# Reshaping a minibinder against an acidic helix of GspF

A phenylalanine stood out at the middle of this binding site, an aromatic ring on a helix otherwise rich in glutamate and aspartate. The target was the general secretion pathway protein GspF from Pseudomonadota, or possibly one domain of it.

Target sequence: MTPRTRDEFLDLVDQLIFEIEEVMMCAQDEGDPEDYEFSELLPVYEQLSGDLKKLHAEVMQGRHVFGEDRDLPFMPLVNKWKQRLPFYNLFATLNAAQKHGF

Starting minibinder, 88 residues: MSEQEIIVEVIEAKLEVLGEIIENSDDLEELKKAYKAAKSIYIFVQANSGLFSREQLRAVREVHRDVFFAYHSVLREKKKEEKEKEKQ

The binder laid its third helix along the site, from the target's M1 past that phenylalanine, F18, to E30, while its second helix reached Q15, E19 and E22. All structures and effects on binding here were computed, not measured. Each mutant was made from the best design so far, called the template.

## 1. R58->Y + L75->R

Binder R58 formed a salt bridge with target D11, and L75 rested against target D29. The predicted effect of the pair on binding was strongly unfavorable, and the template was kept. The mutant could not be placed reliably, so neither mutation could be singled out, though losing the salt bridge was a plausible cost.

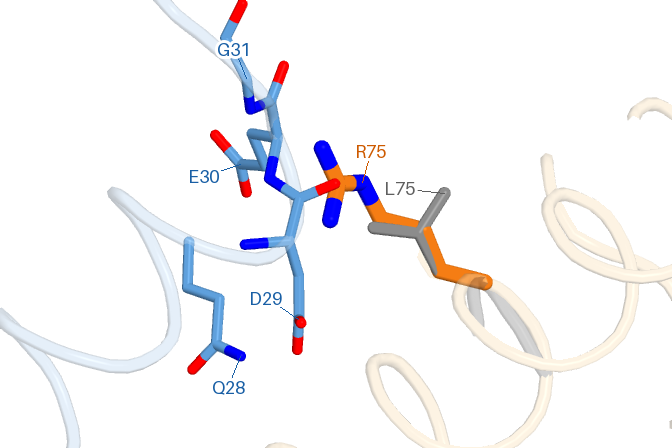
L75->R laid onto the template's pose, with the old side chain gray, the new one orange and target Q28, D29, E30 and G31 blue. These views use one predicted model apiece and draw its polar contacts as dashes; the text goes by what most predictions agree on, which may be fewer bonds.

## 2. F69->V

Binder F69 lay against target F18, E21 and M25. Predicted affinity fell far below the template's. Valine made no lasting contact, and binder R54 lost its hold on target M1 and T2, although K39 gained a salt bridge to target E19. Valine was probably too short to cover the hydrophobic patch.

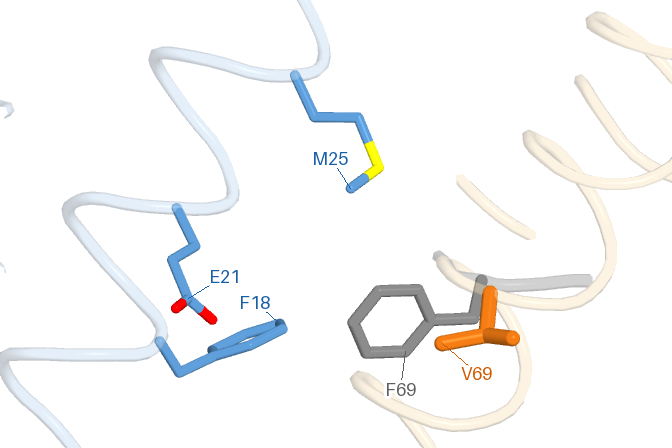
F69->V beside target F18, E21 and M25.

## 3. R65->K

Binder R65 leaned on target F18. Per the model, lysine probably left recognition intact, and the template stayed. Lysine met the same ring, suggesting that its methylene chain could stand in for arginine's.

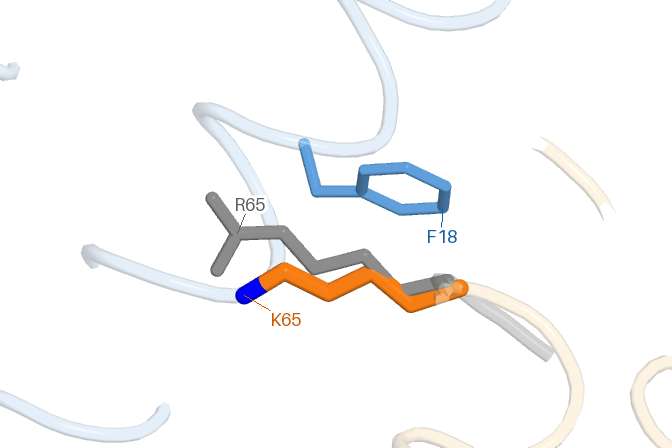
R65->K beside target F18.

## 4. R65->N

The same arginine on target F18 became asparagine. This rendered the binder less potent in the prediction. N65 still touched F18, but binder H64, F69 and H72 lost their packing on target F18, E21 and M25, respectively. A short polar side chain may have supported the surrounding interface less well.

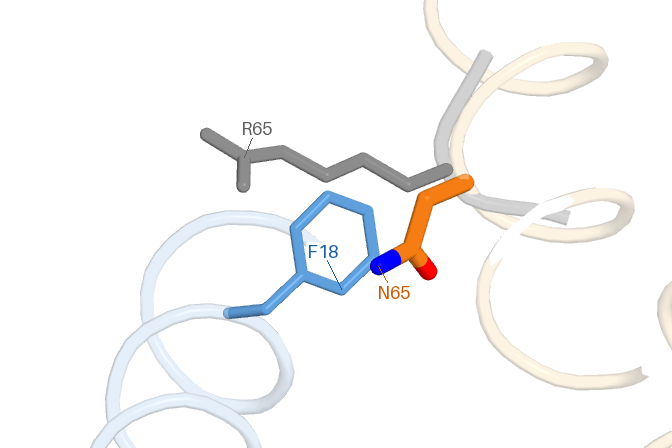
R65->N beside target F18.

## 5. K39->Y + L57->V

Binder K39, on the second helix, packed and formed a salt bridge with target E22, while L57 only grazed target M1. The pair was predicted to leave the binder far less potent than the template. Y39 scarcely reached E22, V57 had no stable contact, and binder F69 slipped off target E21. The lost charge pair seemed the likelier cause, but the mutations were not tested separately.

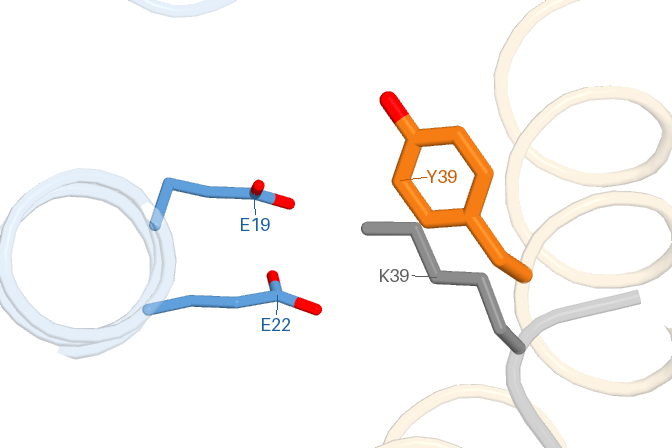
K39->Y beside target E19 and E22.

## 6. Y71->K

Binder Y71 just brushed target E30. The computed verdict on binding was strongly unfavorable. No dependable pose emerged, and so light a contact did not explain so large a loss.

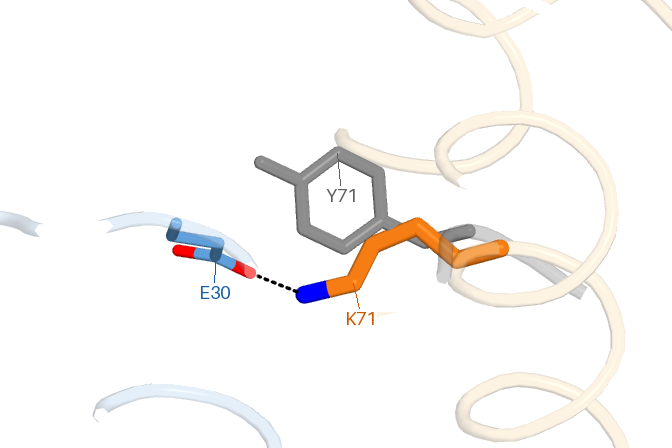
Y71->K beside target E30.

## 7. R54->W

Binder R54 lay against target M1 and E8, with a salt bridge to E8 and a hydrogen bond to the backbone of T2. Predicted affinity improved, and this mutant became the template.

The tryptophan spread over target M1, P3, E8 and D11 and hydrogen-bonded to D11. Binder S49 gained a hydrogen bond to the M1 backbone, while R61 gave up its salt bridge with D11. The broad indole, burying surface while still offering a donor, apparently suited this end of the site better than a flexible charge.

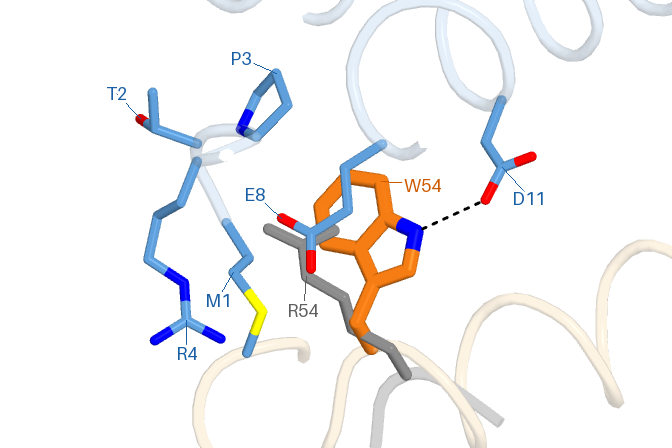
R54->W among target M1, T2, P3, R4, E8 and D11.

## 8. H64->M

Binder H64 sat against target F18 and hydrogen-bonded to E22. Per the model, methionine probably impaired recognition, and it was not kept. It retained the F18 contact but could not donate a hydrogen bond to E22, a likely source of the loss. Contacts also shifted around target D11 and Q15, and binder S49 lost its bond to target M1.

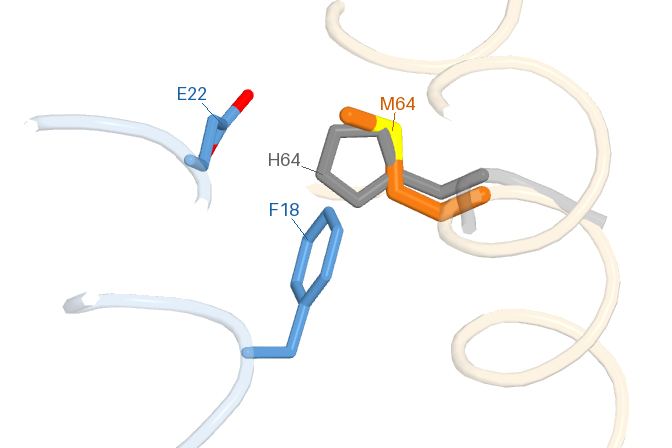
H64->M beside target F18 and E22.

## 9. R61->E

In this template, binder R61 packed against target Q15 and hydrogen-bonded to it. Glutamate rendered the modelled binder far less potent. Its placement was uncertain, but repulsion between the new carboxylate and nearby target D11 and D14 was a reasonable guess.

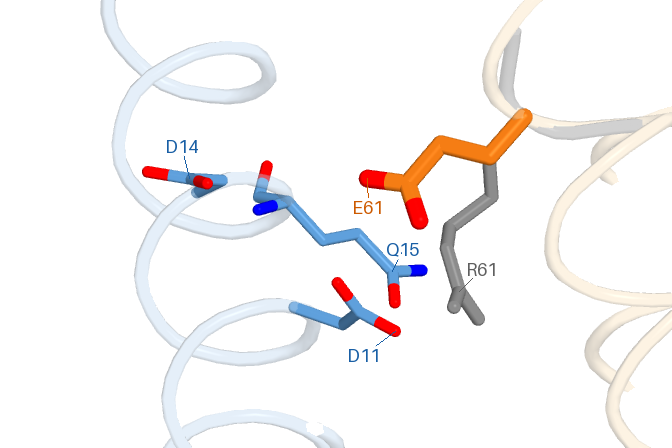
R61->E laid onto the template's pose, near target D11, D14 and Q15.

## 10. L75->F

Binder L75 rested on target D29. With phenylalanine, the binder was expected to be about as potent as the template, so leucine stayed. The ring reached target E30 as well as D29, but extra nonpolar surface against carboxylates seemed to buy little.

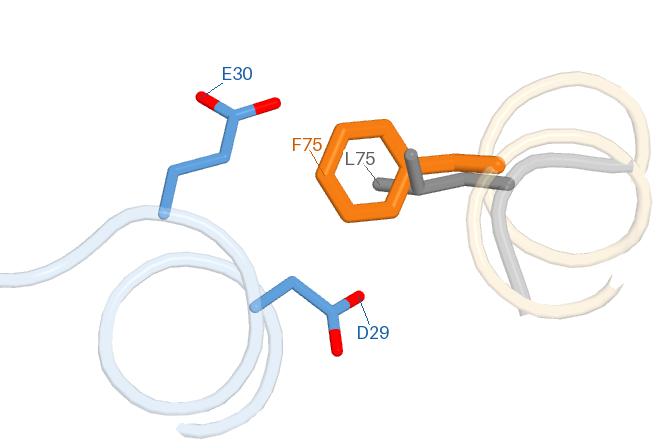
L75->F beside target D29 and E30.

## 11. L75->H + R76->D

Both binder residues touched target D29, and R76 also made a salt bridge with it and a hydrogen bond to target Q28. The computed effect on binding was unfavorable. H75 still met D29, but D76 set a negative charge beside it, and binder K39 and H72 lost packing on target E22 and C26, respectively. Repulsion was the natural suspect, though the histidine could have contributed.

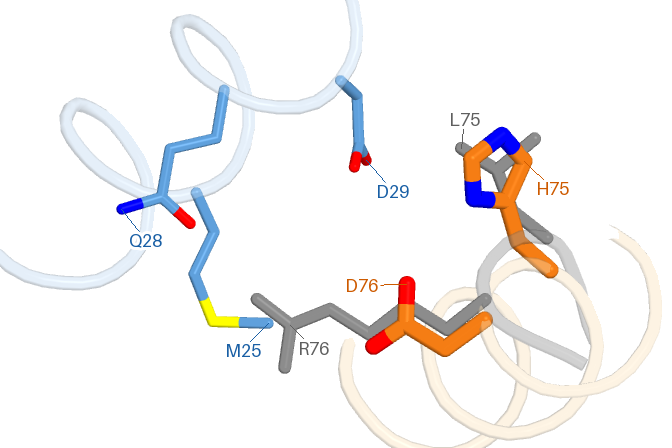
L75->H + R76->D near target M25, Q28 and D29.

## 12. H64->Y

Tyrosine replaced the binder histidine that spanned target F18 and E22. Predicted affinity declined steeply from the template's. Yet Y64 packed against both residues and kept a hydrogen bond to E22, and only binder K39's packing on E22 disappeared. The larger ring may have crowded that neighbor, but the contacts did not account for the size of the drop.

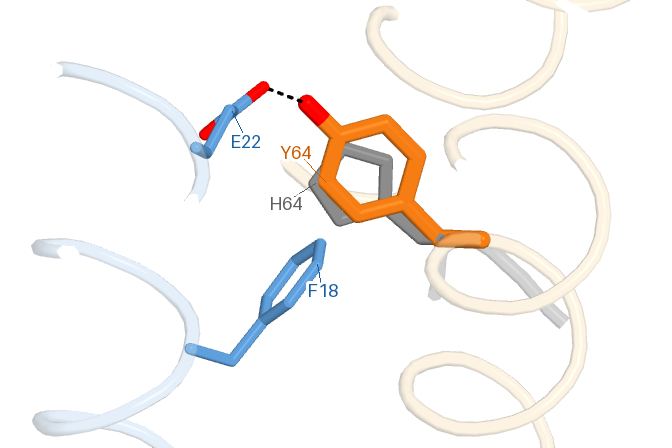
H64->Y beside target F18 and E22.

## 13. H64->R + H72->I

Binder H64 touched target F18 and E22, while H72 lay on target M25, C26 and D29 and hydrogen-bonded to D29. Per the model, the pair probably enhanced recognition, and both mutations joined W54 in the template.

R64 kept the F18 contact and formed salt bridges with target E19 and E22, and I72 lay against M25 and D29. Binder Y35, W54 and R58 gained packing on target E22, L12 and D11, respectively. Meanwhile, binder Y42 lost its hydrogen bonds to target Q15 and E19, and K39 its packing on E22. Arginine plausibly offered what methionine and tyrosine could not, a positive tip between the glutamates, but its share could not be separated from isoleucine's.

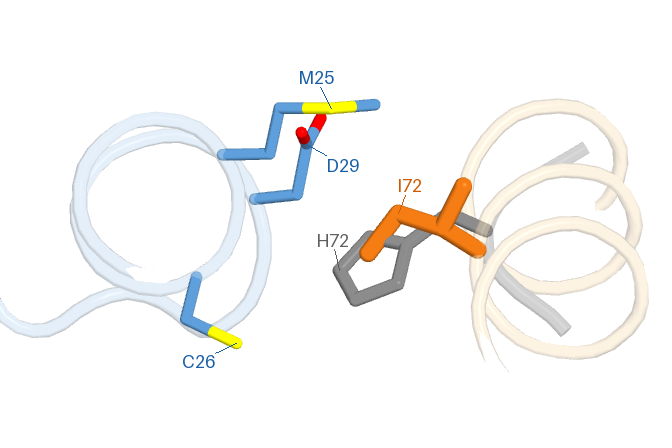
H72->I beside target M25, C26 and D29.

## 14. R65->K

Binder R65 now hydrogen-bonded to target Q15 as well as leaning on F18. Lysine rendered the binder neither more nor less potent in the prediction, and arginine stayed. K65 kept the F18 contact without the Q15 bond, and binder R58 lost its packing on target D11. Neither loss appeared to matter much.

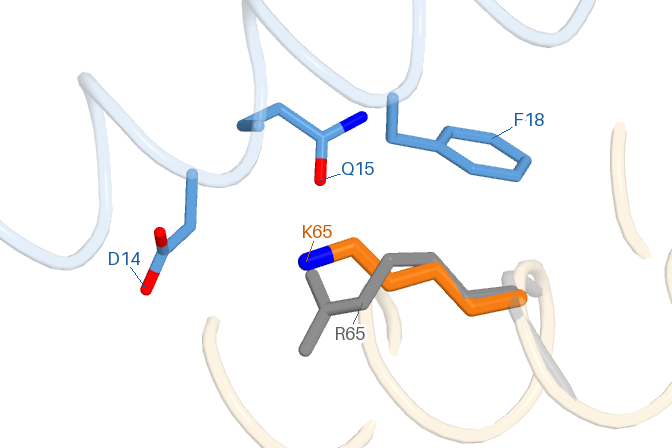
R65->K near target D14, Q15 and F18.

## 15. R65->F + R76->I

Binder R65 engaged target Q15 and F18, and R76 held target D29 through packing and a salt bridge. The mutant was expected to be far less potent than the template. It gave no trustworthy pose to inspect. Removing both positive charges opposite an acidic surface may have been responsible, though either mutation could have dominated.

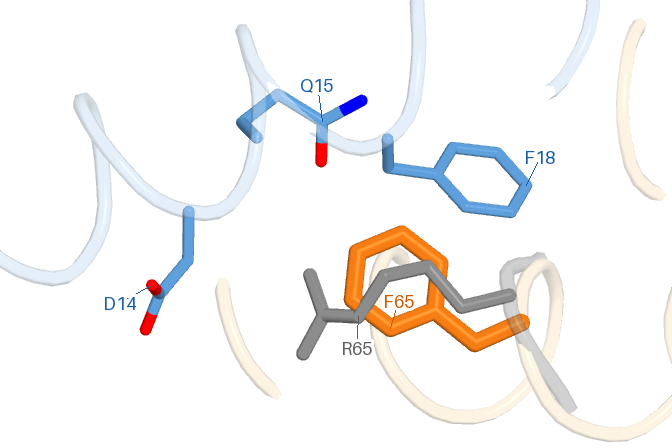
R65->F near target D14, Q15 and F18.

## 16. R61->N + R65->Y

Binder R61 rested on target Q15, and R65 touched both Q15 and F18. The computed effect on binding was neutral, and the template stood.

N61 hydrogen-bonded to Q15, and Y65 covered Q15 and F18. Binder Y42 returned to Q15 and S49 met target M1. Against that, binder R64 lost its salt bridge to target E22, F69 its contact with E21, and I72 its contact with D29. Gains and losses perhaps cancelled, and positive charge was evidently dispensable in this combination.

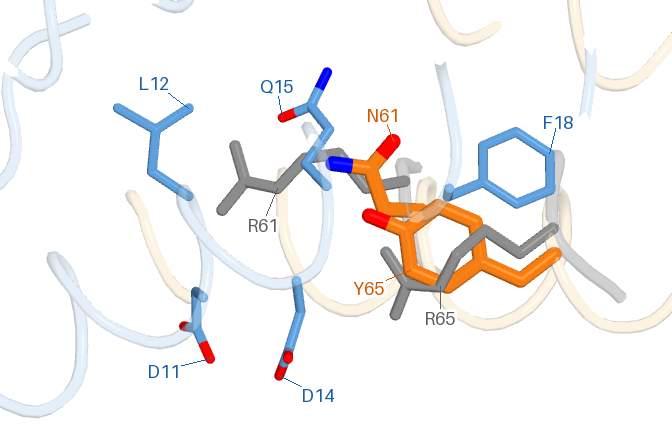
R61->N + R65->Y near target D11, L12, D14, Q15 and F18.

## The best design and what the target wanted

The best design was mutant 13, carrying R54->W + H64->R + H72->I. Its predicted binding was far better than the starting design's, and its interface was modelled with confidence.

Final sequence: MSEQEIIVEVIEAKLEVLGEIIENSDDLEELKKAYKAAKSIYIFVQANSGLFSWEQLRAVREVRRDVFFAYISVLREKKKEEKEKEKQ

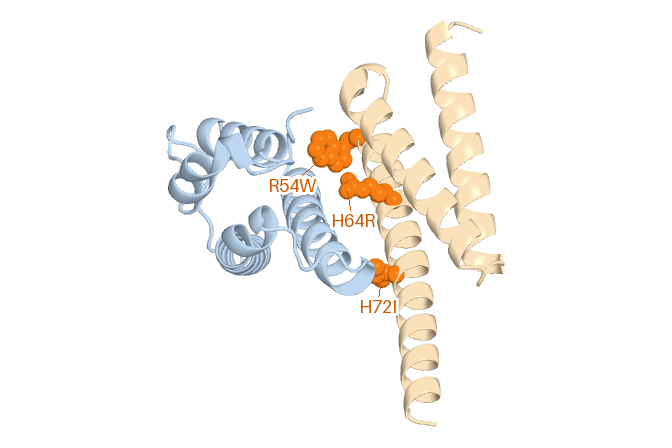
The whole final complex, with the target pale blue, the binder pale orange and the side chains from R54->W + H64->R + H72->I as orange spheres.

The predictions favored a hydrophobic center flanked by positive charge. Binder F68 and F69 covered target F18 and M25, though only position 69 was probed, and tryptophan at 54 covered the target's N-terminal corner. Arginine at 64, reaching target E19 and E22, was favored together with isoleucine at 72. Binder K39, R58 and R76 paired with target E22, D11 and D29, respectively, and every mutant that replaced one fared worse, although each carried a second mutation.

There was more freedom at binder position 75, which took leucine or phenylalanine, and at 65, which took arginine, lysine or, alongside N61, tyrosine. The predictions argued against shrinking F69 to valine, asparagine at 65, methionine or tyrosine at 64, and lysine in place of Y71, which finally hydrogen-bonded to target E30. They also disfavored new carboxylates facing this acidic helix, clearly at 61 and probably at 76.